User: A phenylalanine on one of the target's helices sits in the middle of this site, with a hydrophobic patch on one side and acidic residues on the other. The target is a DUF2961 domain-containing protein from Pleosporomycetidae, and I have a 68-residue minibinder for it.

Target: MSRTLLFCTAEEAKPCIPGILKAAESHFWLLESQECPSDDSGLKHSLAPGEPFDASAFIGASVEDCQKWFHAHHGAVNFILGDGIAIADARTAQDGTISMQYYYWGEPWDCHGYGLLPPNGEAWYDFRIRPEDTGSVIADLAYTPGNVNFPFYFGRREEFTDENGVFDVAKVDREFKGVP

Starting binder: MTEEEKKDELREEFRKSYYMYYDNRGYFDEEDLKILDEIREALDNGSDDLWRIFVLLRILVRKLYKAQ

The two are predicted to dock like this:
Amino acid sequence: MSRTLLFCTAEEAKPCIPGILKAAESHFWLLESQECPSDDSGLKHSLAPGEPFDASAFIGASVEDCQKWFHAHHGAVNFILGDGIAIADARTAQDGTISMQYYYWGEPWDCHGYGLLPPNGEAWYDFRIRPEDTGSVIADLAYTPGNVNFPFYFGRREEFTDENGVFDVAKVDREFKGVP
Amino acid sequence: MTEEEKKDELREEFRKSYYMYYDNRGYFDEEDLKILDEIREALDNGSDDLWRIFVLLRILVRKLYKAQ
């Protein structure tokens, strides 16, 4: 099963990792090393309750460091989803949210007036989510046409983001279903 | 690229999604299979209601991904 990589970039976020993997229903590959394994037996998708996450491979890494590592490695294997990554960072320790980073490879198209991504089409887009929304986000952004989903998610991102800066996937779903 | 060419490219992407969902149809219940048939019929008939096709695809992908 192909999964999205989860990076941990803050020491204080380490205690949150087991709960994040569980809340995300094991839709993440937990990255514990700067070496990309050759098969999926080298990555964990869950930790038992009480099992610690104690890897420091990406502690202190920037978002850009994680993005560059991802681009350098995901294409060599067939079990890492190539559309984006997840990052547990210092804010994760405060509110349990994670940063989702998605890369758009295609030419932008304004489907139904939800907005147009930058014309270059080769840019990173991001939002914070609650880990419980991981499956919905991945299903949409990795498994449906990006020239519809990226404008829909990111063209109106601020409208769908709550007062705490967390993206409300349920609100997107209601707007999506309410469009004739 | 013209607007119609953009629509044709999107129809092609929808058809790729349709084939992947069809190959995994064992995960779908009876209502899901009706949705899958509606997608195929709309694509085969050259429907201009591309938004509805996308909505139907999105319903199925959410079920397929959760089932795996």

Advisor: That is target Phe176, part of a surface covered by the binder's first and third helices. All the structures and binding changes here are computed predictions, not measurements.

User: Binder Ser17, on helix 1, grazes target Tyr143 and Pro145. Binder Arg58, on helix 3, touches target Phe176 and forms salt bridges with Asp140 and Asp173. So if I introduce p.Ser17Tyr/p.Arg58Val, does binding go down?

Advisor: No, predicted binding goes up sharply, and this mutant becomes the working design. Tyr17 lies against target Tyr143, Thr144 and Pro145, while Val58 keeps only Phe176. Binder Arg62 also gains contact with target Phe176 and loses Ser136. The new ring plausibly buries more surface, but this pair cannot separate the substitutions' effects.

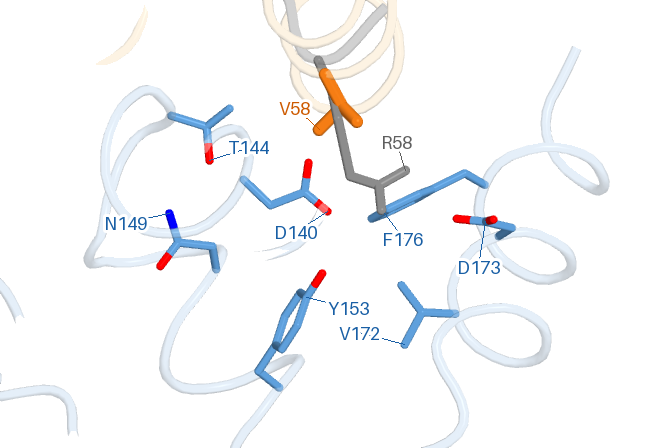
The p.Arg58Val substitution, with the old side chain gray, the new one orange, and target residues including Asp140, Asp173 and Phe176 blue. The close-ups each come from a single predicted structure, whose polar contacts are dashed; the text follows the consensus of the predictions, so the two can differ.

User: Binder Arg52, on helix 3, hydrogen-bonds to the backbone of target Pro180. Is p.Arg52Asp a good idea or a bad idea for binding?

Advisor: Good idea: predicted affinity rises, so Asp52 joins the working design. It has no lasting contact with the target, so the contacts don't explain the gain.

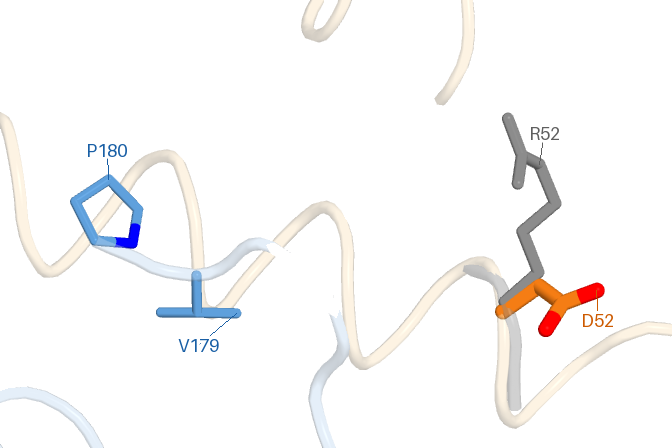
The p.Arg52Asp substitution, with target Val179 and Pro180.

User: Binder Val58 touches target Phe176. Further along helix 3, Tyr65 nestles among target Met1, His27, Gly135, Ile138, Ala139 and Tyr143, hydrogen-bonding to His27. Could p.Val58Arg/p.Tyr65Phe weaken the interaction?

Advisor: Yes, it likely weakens it, so the working design stands. Arg58 regains its salt bridges, but binder Arg62 loses target Phe176, and Phe65 loses target Met1 and the His27 hydrogen bond. Either substitution could be responsible.

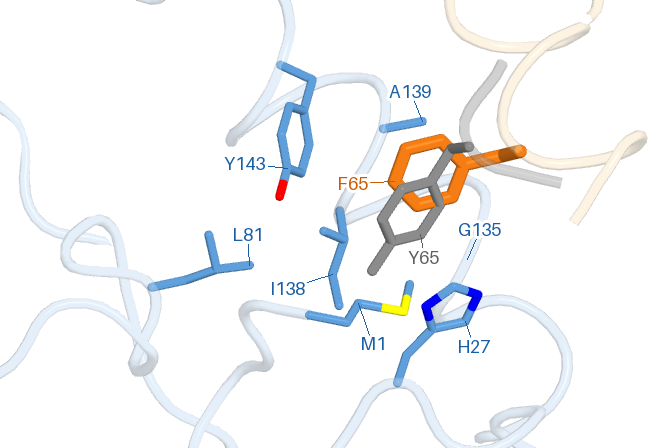
The p.Tyr65Phe substitution, with target His27, Ile138 and Tyr143.

User: Binder Phe14, on helix 1, rests on target Pro145 and Val148, while Ile59, on helix 3, has no regular partner. Would p.Phe14Tyr/p.Ile59Met make the binder better?

Advisor: Probably not; it looks much worse, and the prediction cannot place it reliably. A hydroxyl may be unwelcome on that nonpolar patch, though Met59 could also contribute.

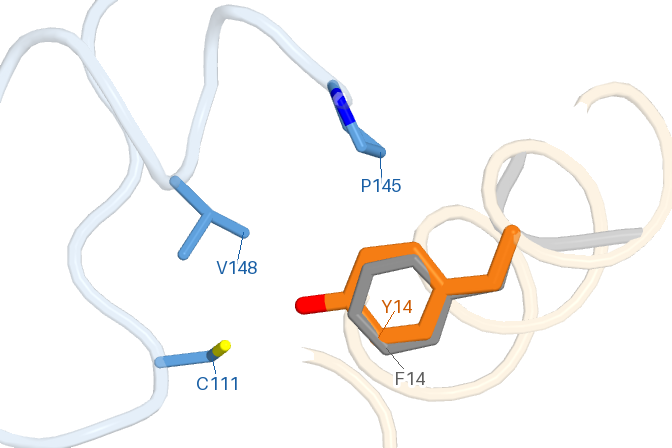
The p.Phe14Tyr substitution, overlaid on the earlier design's pose, with target Cys111, Pro145 and Val148.

User: Binder Tyr17 covers target Tyr143, Thr144 and Pro145. If I introduce p.Tyr17Thr alone, does binding go down?

Advisor: Yes, predicted binding drops steeply, and no dependable arrangement emerges. This single substitution shows that Tyr17 matters in the model, probably because threonine is too short to span that stretch.

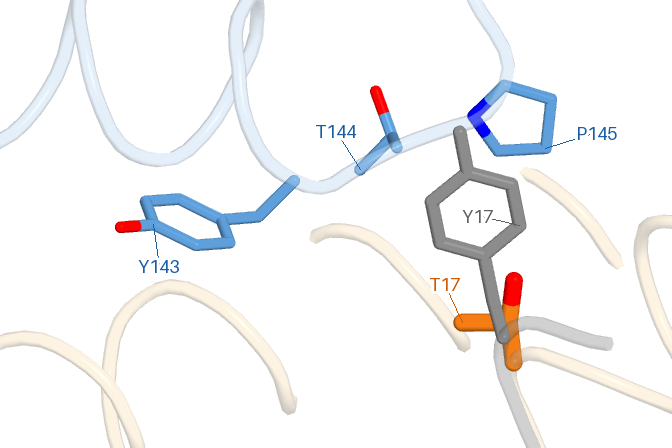
The p.Tyr17Thr substitution, with target Tyr143, Thr144 and Pro145.

User: Binder Trp51, on helix 3, contacts target Tyr114, Val148, Phe152 and Phe176. How about p.Trp51Tyr: good idea or bad?

Advisor: Bad idea; modelled binding drops. Tyr51 stays against target Tyr114, adds a backbone hydrogen bond to it and also hydrogen-bonds to Glu175, but leaves Val148, Phe152 and Phe176. Binder Phe54 loses target Pro145 too. The polar contacts apparently don't repay the lost hydrophobic packing.

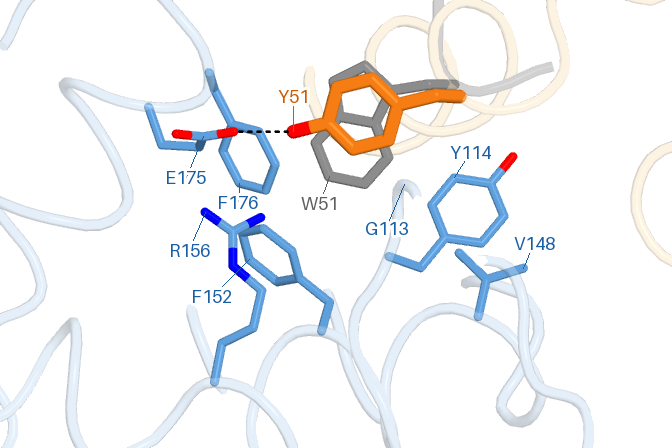
The p.Trp51Tyr substitution, with target Tyr114, Phe152, Glu175 and Phe176.

User: On binder helix 3, Phe54 meets target Thr144, Pro145, Val148, Asn149 and Phe176, and binder Val61 meets target Ala139 and Tyr143. Could p.Phe54Leu/p.Val61Phe weaken the interaction?

Advisor: Yes, it likely weakens it greatly, leaving the binder's placement uncertain. Leucine may underfill the center of the interface, phenylalanine may crowd a valine-sized space, or both.

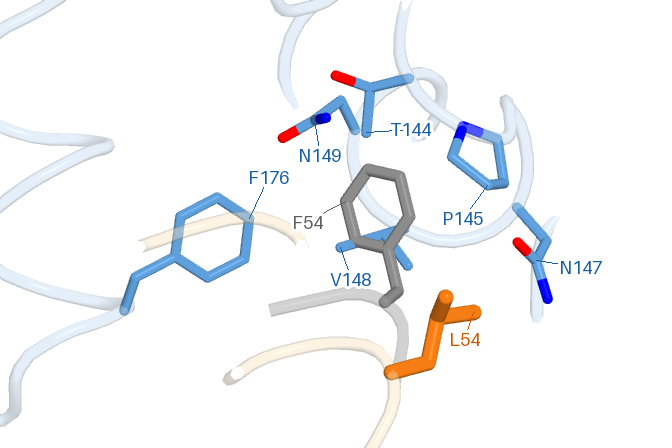
The p.Phe54Leu substitution, with target Pro145, Val148, Asn149 and Phe176.

User: In the working design, Arg62 on helix 3 touches target Ser136 and Phe176 and forms salt bridges with Asp140 and Asp173. Would p.Arg62Trp make the binder better?

Advisor: Probably not; it looks far worse, with no trustworthy model of the complex. A bulky, neutral ring presumably cannot replace a positive charge between those aspartates.

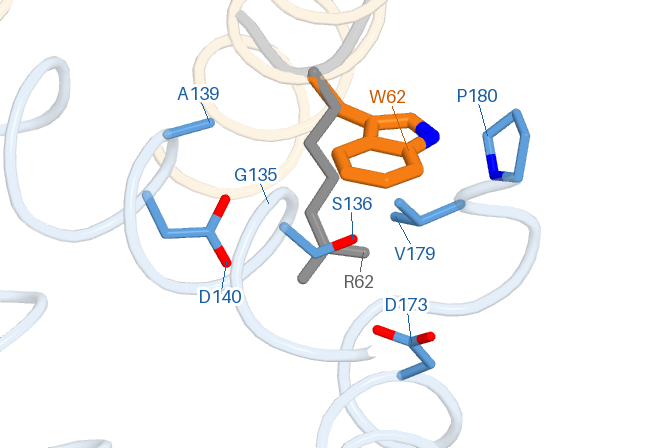
The p.Arg62Trp substitution, overlaid on the earlier design's pose, with target Ser136, Asp140 and Asp173.

User: So if I shrink that salt-bridging arginine with p.Arg62Ala, does binding go down?

Advisor: Yes, it is predicted to drop heavily, and again the binder has no clear position. Alanine is too small to crowd anything, which suggests that losing arginine's charge and reach is costly in itself.

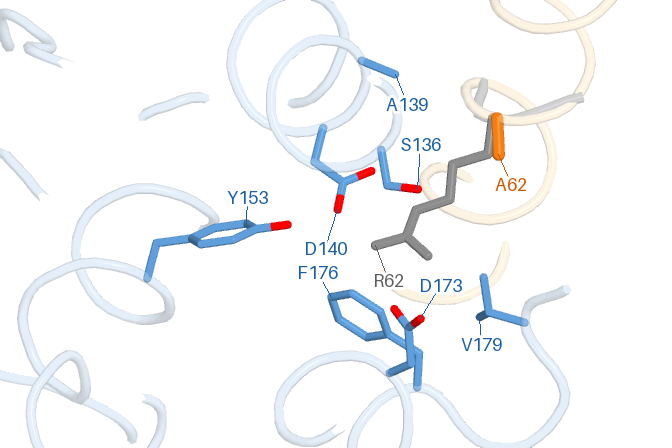
The p.Arg62Ala substitution, overlaid on the earlier design's pose, with target Asp140, Asp173 and Phe176.

User: Binder Tyr17 lies along target Tyr143 through Pro145, and binder Val58 touches target Phe176. Is p.Tyr17Thr/p.Val58Arg a good idea or a bad one?

Advisor: A bad one; computed binding falls a long way. Thr17 reaches only target Pro145. Arg58 pairs with target Asp140 and Asp173 and touches Phe176, which binder Arg62 loses. The added salt bridges apparently cannot make up for the missing ring.

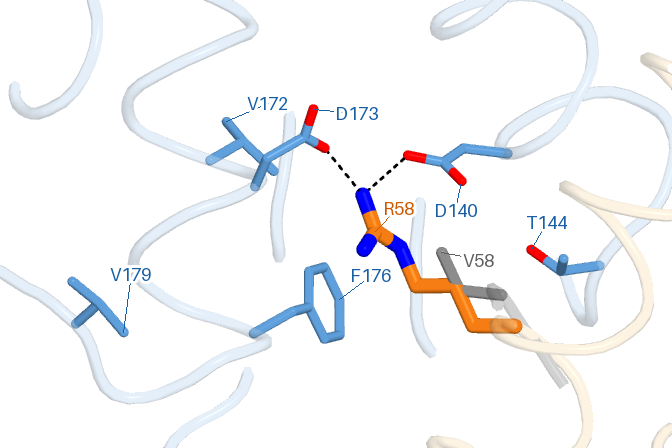
The p.Val58Arg substitution, with target Asp140, Asp173 and Phe176.

User: Binder Tyr21, on helix 1, hydrogen-bonds to the backbone of target Tyr143, and binder Arg62 holds the target's aspartates. Could p.Tyr21Met/p.Arg62Lys weaken the interaction?

Advisor: Yes, a large loss is expected, and the new contacts are too uncertain to read. Methionine lacks the hydrogen-bonding hydroxyl, and lysine keeps the charge without arginine's broad, forked tip. Either could matter.

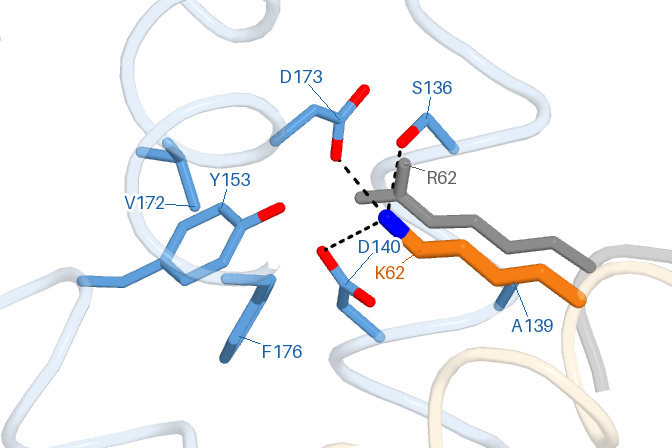
The p.Arg62Lys substitution, with target Ser136, Asp140 and Asp173.

User: Binder Trp51 sits among target Tyr114, Val148, Phe152 and Phe176. Would p.Trp51Gly make the binder better?

Advisor: Probably not; it looks much worse, and the prediction finds no convincing fit. Glycine would leave that hydrophobic patch uncovered and may also loosen the helix.

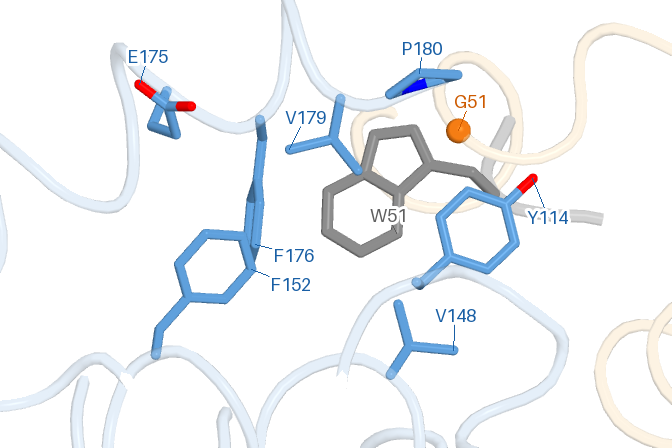
The p.Trp51Gly substitution, with target Tyr114, Val148, Phe152 and Phe176.

User: Binder Val55, on helix 3, leans on target Phe176, as does the binder's salt-bridging Arg62. If I introduce p.Val55Phe/p.Arg62His, does binding go down?

Advisor: Yes, predicted binding drops sharply, with the geometry unresolved. Histidine is shorter than arginine and mostly neutral, so it probably serves the target's aspartates poorly. Crowding by Phe55 is also possible.

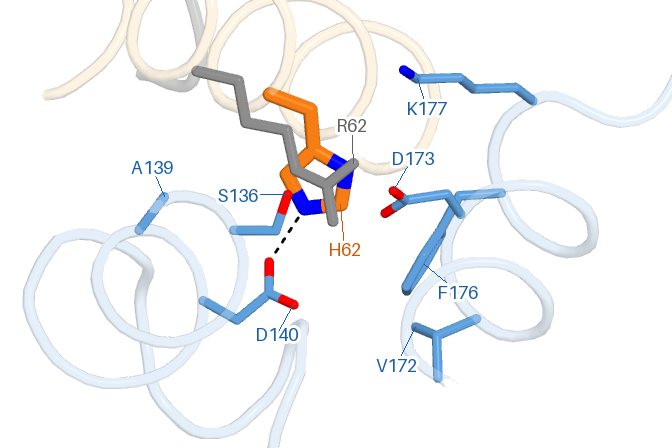
The p.Arg62His substitution, with target Asp140, Asp173 and Phe176.

User: Binder Leu57, on helix 3, touches target Pro145, and binder Tyr65 fills the hollow around target His27, Ile138 and Tyr143. What about p.Leu57Tyr/p.Tyr65Arg: good idea or bad?

Advisor: Bad idea; expected affinity is far lower, and the binder cannot be positioned with confidence. Arginine may fit that hollow less well than an aromatic ring, or Tyr57 may be too large for its space.

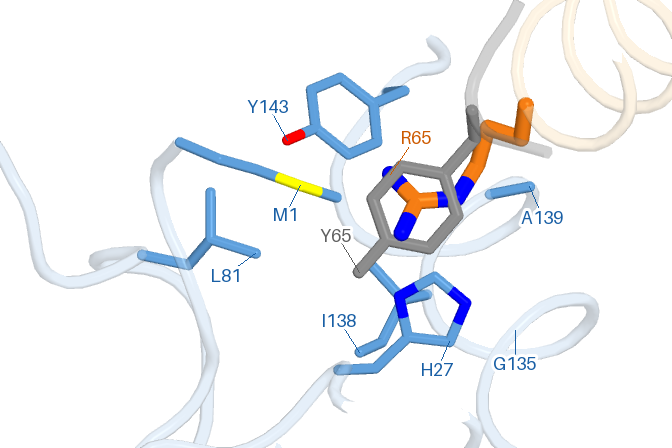
The p.Tyr65Arg substitution, with target His27, Ile138 and Tyr143.

User: Binder Tyr17 spans target Tyr143 through Pro145, and binder Tyr65 hydrogen-bonds to target His27. Could p.Tyr17Thr/p.Tyr65Phe weaken the interaction?

Advisor: Yes, it likely weakens it a great deal. Thr17 retains only target Pro145, while Phe65 keeps most of its packing but loses target Met1 and the His27 hydrogen bond. Since p.Tyr17Thr alone is already very costly, the share owed to Phe65 is unclear.

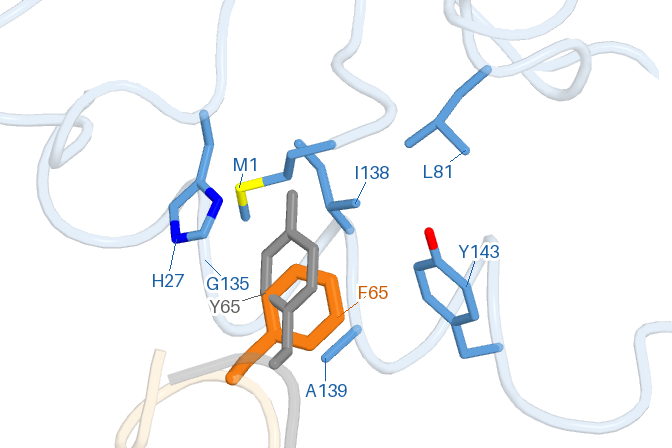
The p.Tyr65Phe substitution, with target Met1, His27 and Tyr143.

User: Back to binder Trp51, against target Tyr114, Val148, Phe152 and Phe176. Would p.Trp51Leu make the binder better?

Advisor: Probably not; it looks far worse. Leu51 reaches only target Tyr114, and binder Phe54 loses target Pro145. Taken with the tyrosine and glycine mutants, this suggests the position needs tryptophan's breadth as well as its hydrophobicity.

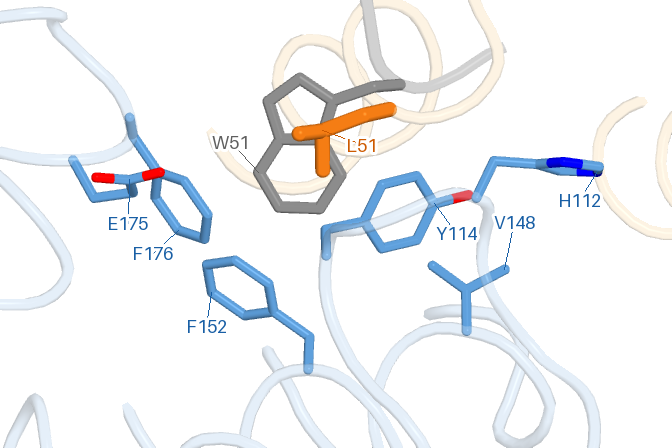
The p.Trp51Leu substitution, with target Tyr114, Val148, Phe152 and Phe176.

User: Binder Lys6, on helix 1, just brushes target Trp109. So if I introduce p.Lys6Arg, does binding go down?

Advisor: Yes, predicted binding drops steeply. Arg6 keeps the charge and the same glancing touch on target Trp109, so the contacts offer no explanation.

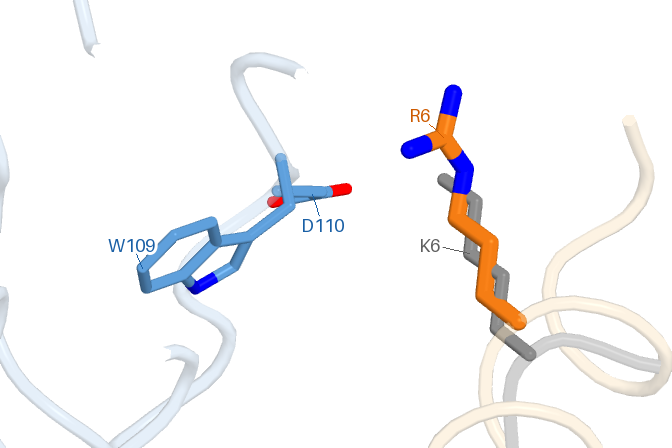
The p.Lys6Arg substitution, with target Trp109 and Asp110.

User: Which design comes out best overall?

Advisor: The working design, p.Ser17Tyr/p.Arg52Asp/p.Arg58Val, which is predicted to bind far better than the start through a confidently modelled interface.

Final binder: MTEEEKKDELREEFRKYYYMYYDNRGYFDEEDLKILDEIREALDNGSDDLWDIFVLLVILVRKLYKAQ

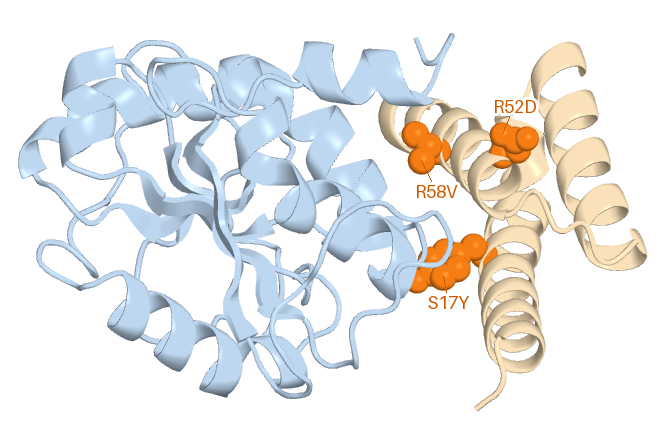
The whole final complex, with the target pale blue, the binder pale orange, and side chains that differ from the start as orange spheres.

User: What does this target want from a binder?

Advisor: The predictions favor broad aromatic packing beside a well-placed positive charge. The clearest evidence is for binder Tyr17 across target Tyr143 through Pro145, binder Trp51 against target Tyr114, Val148, Phe152 and Phe176, and binder Arg62 between target Asp140 and Asp173. They also prefer aspartate to arginine at binder position 52, and lysine to arginine at 6, for unclear reasons.

Other preferences rest on paired substitutions and are less certain. On the binder, these are nonpolar rings at Phe14 and Phe54, compact hydrophobic side chains at Val55, Leu57, Val58 and Val61, and hydrogen-bonding tyrosines at 21 and 65.

The predictions argue against shrinking binder Tyr17 or Trp51, replacing Arg62, or counting on extra polar contacts to compensate for lost hydrophobic packing.